# Designing a minibinder for non-specific lipid-transfer protein B

The surface this binder covers is a patch of helices and adjoining loops on non-specific lipid-transfer protein B from fabids, where nonpolar side chains lie among polar and charged ones. The binder is a helical protein of 93 residues. All structures and outcomes here are computational predictions, and none comes from an assay.

Target sequence: VNCGQVNKALSSCVPFLTGFDTTPSLTCCAGVMELKRLAPTVKDKRIACECVKTAAARYPNIREDAASSLPYKCGVVINVPISKTTNCHEIN

Starting binder: SFSYLFENKEELFNYLAEIARYIISIEIFPELKEELEKEIKELLKKAGISEKAFEKIDKKFKEYFEKGGEPADAKEFIKNNFEEFYEIVKKNQ

Predicted structure:
Amino acid sequence: VNCGQVNKALSSCVPFLTGFDTTPSLTCCAGVMELKRLAPTVKDKRIACECVKTAAARYPNIREDAASSLPYKCGVVINVPISKTTNCHEIN
Amino acid sequence: SFSYLFENKEELFNYLAEIARYIISIEIFPELKEELEKEIKELLKKAGISEKAFEKIDKKFKEYFEKGGEPADAKEFIKNNFEEFYEIVKKNQ
Repeated sequence: VNCGQVNKALSSCVPFLTGFDTTPSLTCCAGVMELKRLAPTVKDKRIACECVKTAAARYPNIREDAASSLPYKCGVVINVPISKTTNCHEIN
Repeated sequence: SFSYLFENKEELFNYLAEIARYIISIEIFPELKEELEKEIKELLKKAGISEKAFEKIDKKFKEYFEKGGEPADAKEFIKNNFEEFYEIVKKNQ
């Protein structure tokens, strides 16, 4: 997986991640499912984690509370944290 | 009159909100602009919002963000400036 694929998968989540919307859209949640599909291996999960950290660090208007709640609100179990502070090497 | 373009205030508000979502999204992921632009152009066609009107709306949102406006408050910005957005759409039929 690469960061272009990760960013595209989460693109519809931006309104939720920035607080413009209070709930993630159906398209956003489909993107979270796509992120899960893109990261089947531990290696892929760590790469996707670094991609998310890079994007979040560059755009300070992404809300950490929205990001951390996103998989739960979409009903998607994903072992790729959506956070700017994650230690991606600890992902198993 | 403008009422022939939109059934009520909420309809125009919803289109303006979609434009705001587009602008916020390309600010974070500019590499996706071409793909997202295709979607917003289809929306504008459905809404009857001219490209000239869109350019002026885009400028107003960009000015809002440049002055420190936050995405979380952008719906309130739309509400507080609704008359101006309405005139832009009306004037640039």

Each mutant carries one replacement and is compared with the reference, the best design so far, which is initially the starting binder.

## 1. A74V

Problem: Binder A74, in helix 4, packs against F20 in a target loop. How does the larger valine fare?

Solution: The predicted effect is strongly negative. V74 still meets target F20, but binder A17 loses that ring and binder I24 loses target T18. The branched side chain probably crowds the space around F20, displacing helix 1.

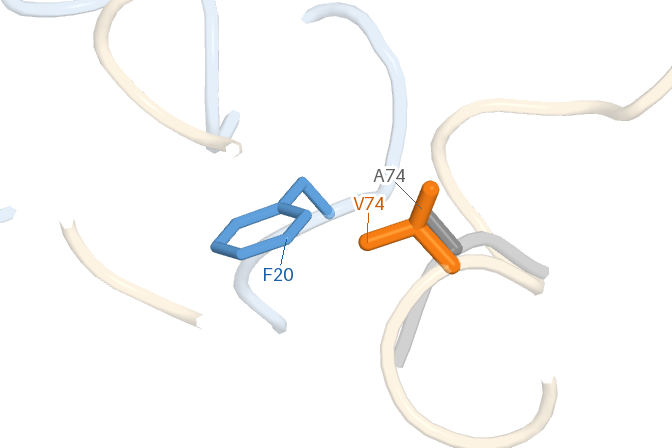
A74V beside target F20, with the old side chain gray, the new one orange and target residues blue. The close-ups each come from a single predicted structure, whose polar contacts are dashed; the text goes by what most predictions agree on, which may be fewer bonds.

## 2. R21Y

Problem: In helix 1, binder R21 lies against target P15 and F20 and forms a salt bridge with target D21. What happens with tyrosine?

Solution: This is expected to hurt badly. The mutant cannot be placed reliably on the target, so its contacts are unknown. A rigid, neutral ring probably cannot match arginine's combination of flexible stem and charged tip.

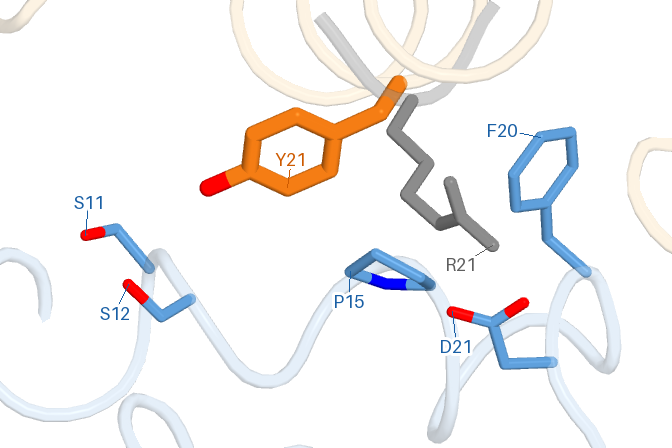
R21Y with target S11, S12, P15, F20 and D21.

## 3. E27L

Problem: Binder E27, in helix 1, only grazes target Y59. What does leucine do here?

Solution: The predicted effect is neutral. L27 also just brushes Y59, apparently too lightly for its nonpolar surface to matter.

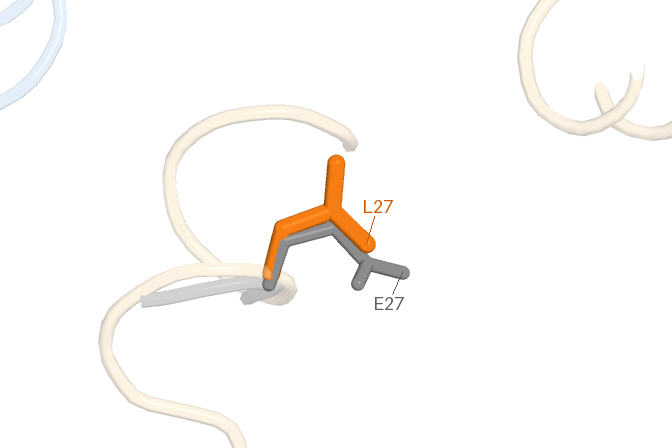
E27L, with no target residue near enough to be drawn.

## 4. I24V

Problem: Binder I24, in helix 1, rests on target T18 and F20. What follows from shortening it to valine?

Solution: A large negative effect is predicted. V24 loses F20 and only skims target V14 and T18. Isoleucine's extra carbon seems necessary to fill the space between the proteins.

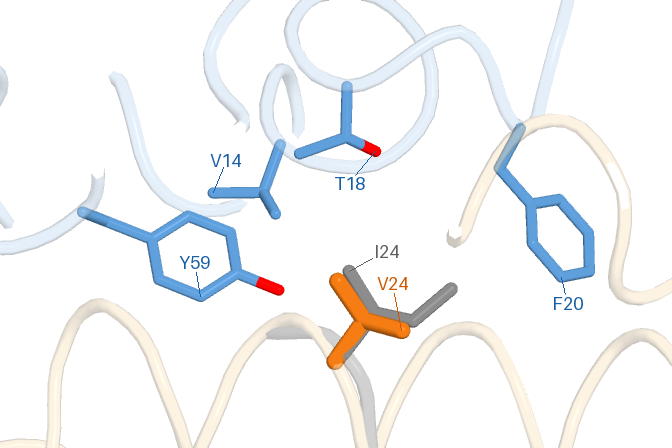
I24V among target V14, T18, F20 and Y59.

## 5. I28V

Problem: Binder I28, at the end of helix 1, contacts target V14, Y59 and I62, and its backbone hydrogen-bonds to Y59. How does valine compare?

Solution: It is expected to help, and this mutant becomes the reference. V28 keeps V14 and Y59, gives up I62 in this model, and shifts its backbone hydrogen bond to target R58. The shorter side chain may let the helix end settle more comfortably.

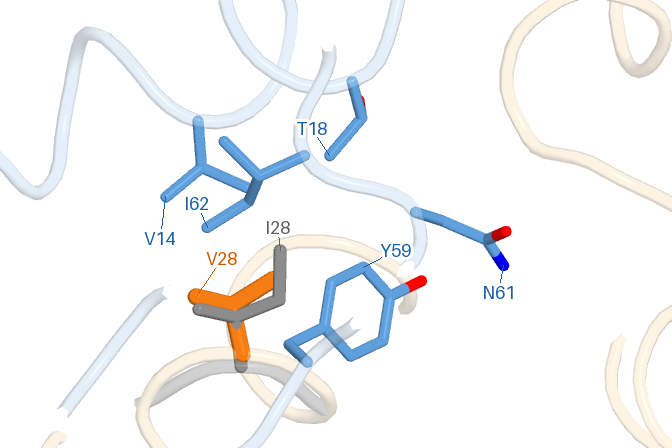
I28V among target V14, T18, Y59, N61 and I62.

## 6. A72E

Problem: Binder A72, in helix 4, touches G19 in a target loop. What does glutamate change?

Solution: Predicted binding is essentially unchanged. E72 keeps G19 and adds a salt bridge with target R63, but that attraction may only repay the cost of taking both charges partly out of water.

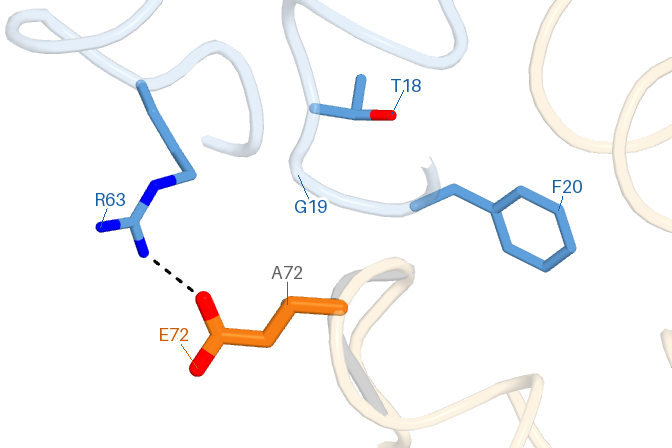
A72E near target T18, G19, F20 and R63.

## 7. R21Y

Problem: Binder R21 still contacts target P15, F20 and D21. How does tyrosine fare now that the reference carries V28?

Solution: Again the predicted effect is strongly negative. Y21 retains only P15. Binder A17, S25 and F29 also lose target F20, V14 and A55, respectively, suggesting that arginine helps seat the whole helix.

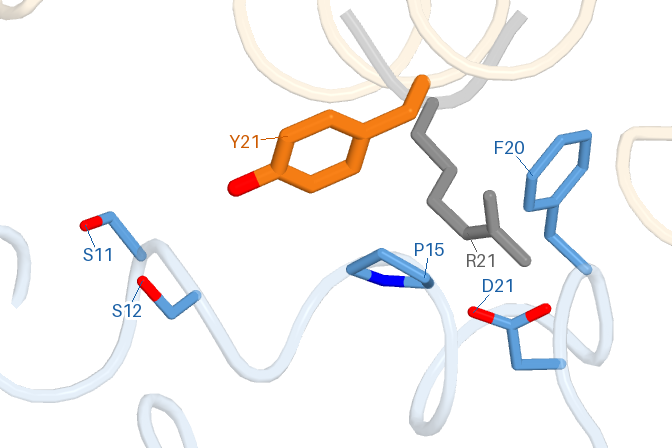
R21Y with target S11, S12, P15, F20 and D21.

## 8. A17K

Problem: Binder A17, in helix 1, borders target F20. What is the effect of a long, charged lysine?

Solution: It is expected neither to help nor to hurt. K17 still touches F20, probably with its stem while the charge stays in water.

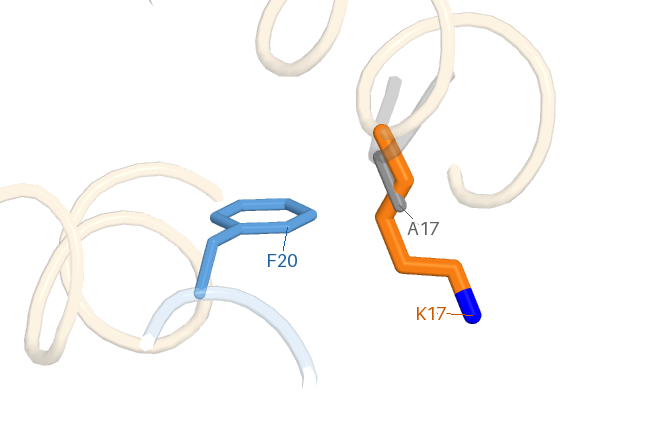
A17K beside target F20.

## 9. K75L

Problem: Binder K75, in helix 4, lies along target F20 and forms a salt bridge with target D21. What happens with leucine?

Solution: The prediction hardly moves. L75 keeps F20, although the salt bridge disappears and binder A17 loses its F20 contact. The bridge seems dispensable, or leucine's nonpolar packing compensates.

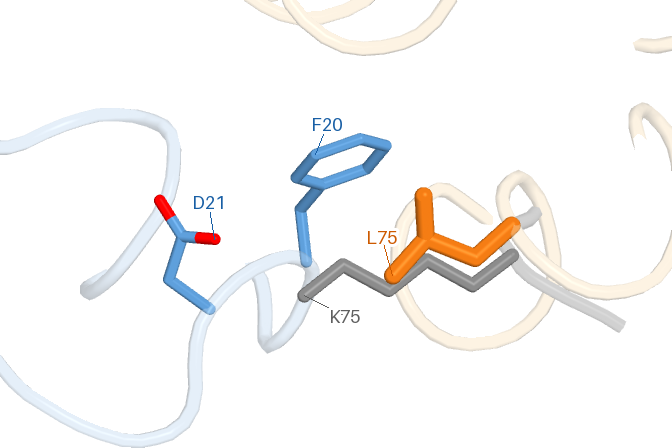
K75L beside target F20 and D21.

## 10. S25A

Problem: Binder S25, in helix 1, sits against target V14. What does removing its hydroxyl do?

Solution: The predicted effect is positive, and this mutant, which retains V28, becomes the reference. A25 stays on V14, which binder I24 now reaches too. Alanine likely suits this nonpolar neighbor better, and it also favors a helix more than serine does.

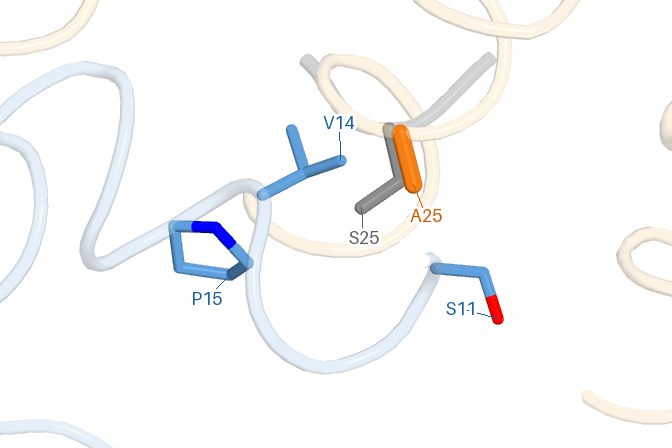
S25A near target S11, V14 and P15.

## 11. E87N

Problem: Binder E87, in helix 4, has no lasting contact with the target. Does asparagine alter the prediction?

Solution: Not appreciably. N87 also stays clear of the target, so the lost charge probably matters little.

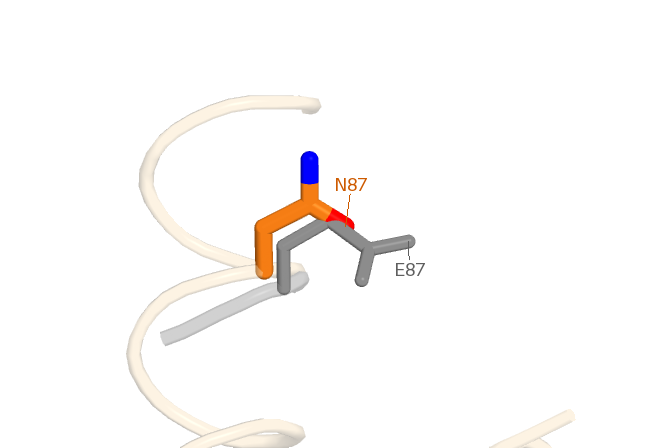
E87N, with no target residue near enough to be drawn.

## 12. K75F

Problem: Binder K75 still touches target F20 and pairs with target D21. How does phenylalanine fare?

Solution: This replacement is expected to hurt. F75 contacts F20 without the salt bridge, and binder V28 loses target I62, which it reaches in the current reference. Leucine sheds the same bridge harmlessly, so the ring's bulk or shape is the likelier cause.

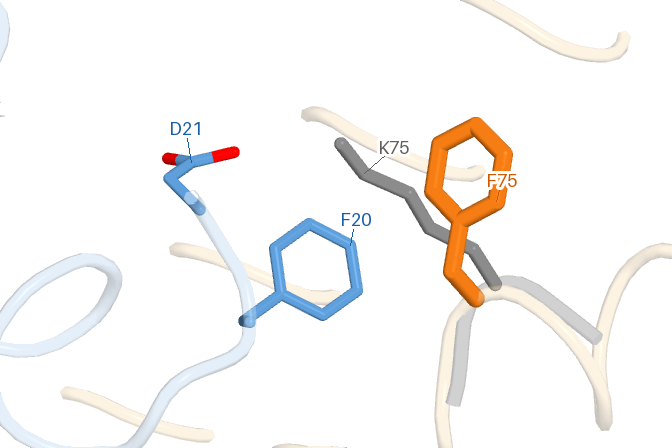
K75F beside target F20 and D21.

## 13. V28F

Problem: Binder V28 contacts target V14, Y59 and I62, with a backbone hydrogen bond to target R58. What does phenylalanine do here?

Solution: The predicted effect is negative. F28 keeps that packing and adds target T18, but the hydrogen bond goes, and binder I24 and A25 both lose V14. The ring probably props the helix away, consistent with valine also outperforming isoleucine.

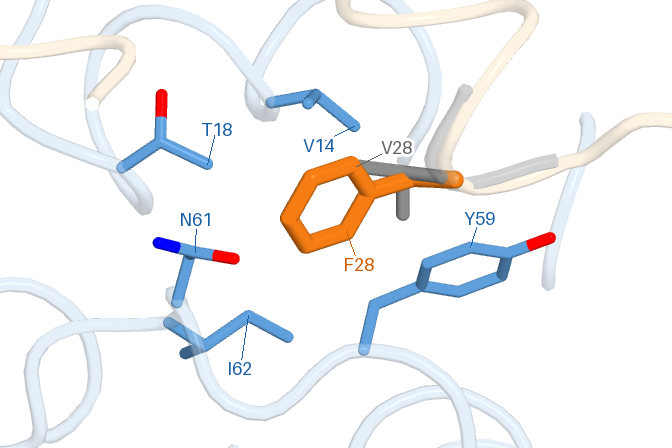
V28F among target V14, T18, Y59, N61 and I62.

## 14. E27L

Problem: In the current reference, binder E27 packs against target Y59. How does leucine compare in this setting?

Solution: Once more, no real change is predicted. L27 also rests on Y59, suggesting that glutamate's stem serves about as well as leucine.

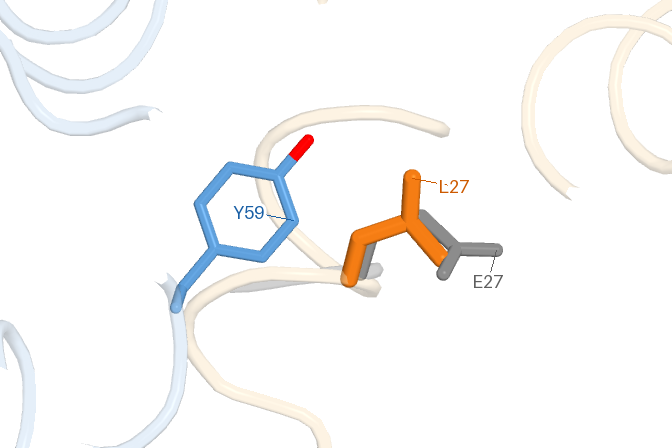
E27L beside target Y59.

## 15. K45R

Problem: Binder K45, in helix 2, makes no consistent target contact. What follows from arginine?

Solution: The expected effect is negligible. R45 keeps the positive charge and likewise finds no steady partner on the target.

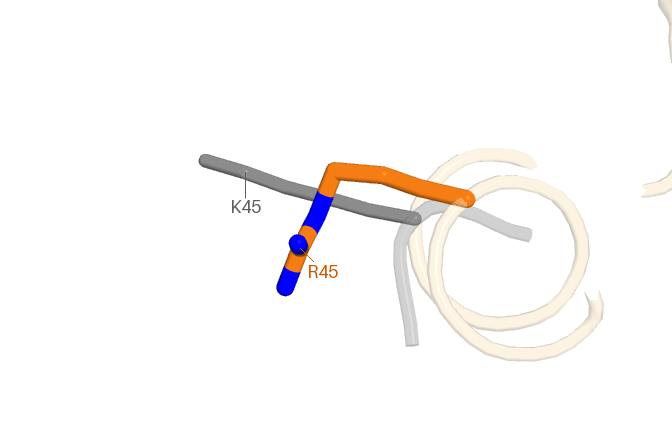
K45R, with no target residue near enough to be drawn.

## 16. I26L

Problem: Binder I26 lies in helix 1 without steadily touching the target. What does its isomer leucine do?

Solution: Leucine is expected to hurt. L26 also stays off the target, yet binder I24 loses target V14. Direct contacts do not explain this; altered packing within the binder may shift the helix.

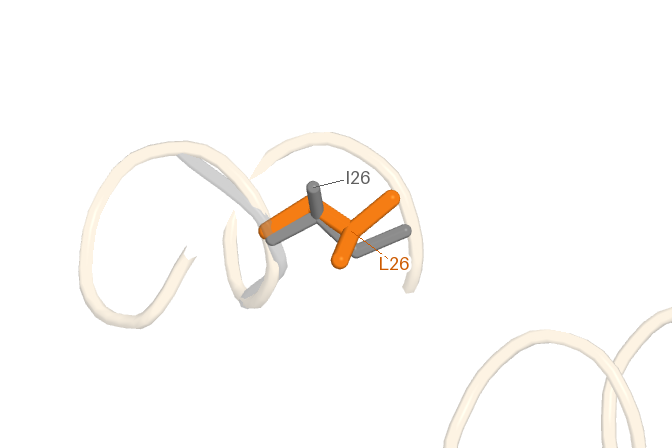
I26L, with no target residue near enough to be drawn.

## 17. K60I

Problem: Binder K60, in helix 3, has no persistent target contact. What is the effect of nonpolar isoleucine?

Solution: The mutant is predicted to bind about as well as the reference. I60 remains off the interface, which probably explains the tolerance.

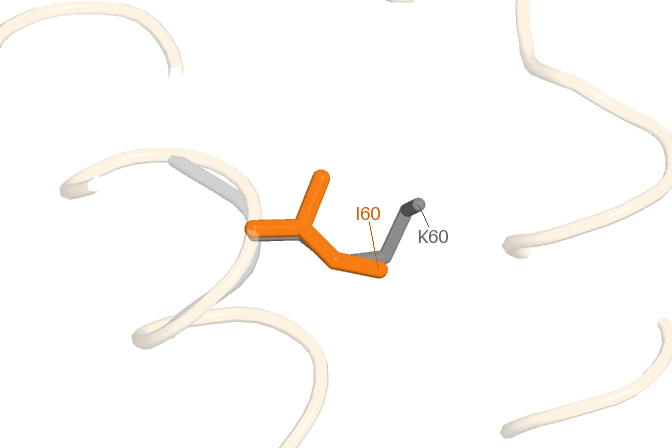
K60I, with no target residue near enough to be drawn.

## 18. A72Q

Problem: Binder A72 still touches target G19. How does glutamine fare?

Solution: The predicted effect is neutral. Q72 keeps G19 and hydrogen-bonds to target R63. As with glutamate, the new bond may merely substitute for bonds to water.

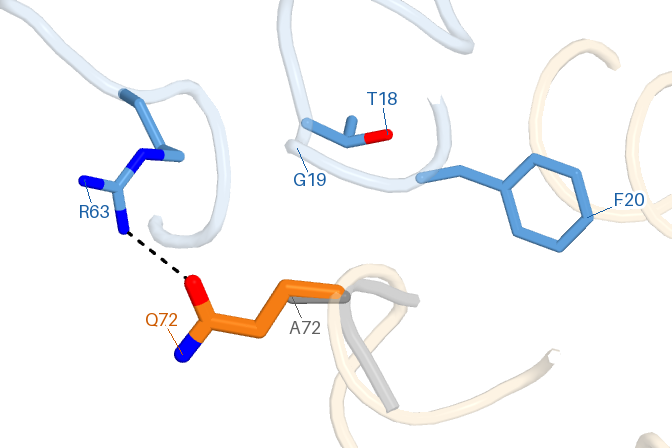
A72Q near target T18, G19, F20 and R63.

## What this target wants from a binder

The best design carries I28V and S25A. It is predicted to bind far better than the starting binder, and its interface is modelled with confidence.

Final binder: SFSYLFENKEELFNYLAEIARYIIAIEVFPELKEELEKEIKELLKKAGISEKAFEKIDKKFKEYFEKGGEPADAKEFIKNNFEEFYEIVKKNQ

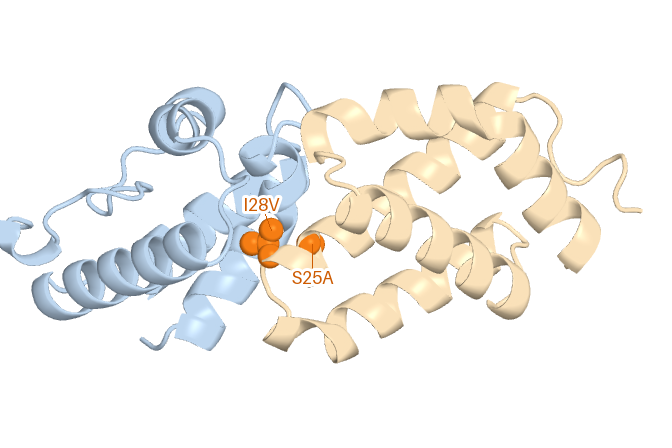
The final complex, with the target pale blue, the binder pale orange and the side chains that differ from the start as orange spheres.

The predictions favor closely fitted packing around target F20 and V14. Near F20, they favor a small alanine at binder position 74, isoleucine's full reach at 24, and arginine at 21, which also pairs with target D21. Against V14, they favor compact nonpolar residues: alanine at 25 and valine at 28, whose backbone bonds to target R58.

Binder A20, F29, L32 and P71 add packing, while binder E31 and E35 pair with target R58 and K8, but no mutant tests these positions. Binder positions 17, 27 and 72 tolerate the replacements tried, and 75 accepts lysine or leucine. New polar bonds to target R63 bring no predicted gain.

The predictions disfavor aromatic rings at binder positions 21, 28 and 75, and valine at 24 or 74. They also favor keeping isoleucine at 26, even though it makes no steady contact with the target.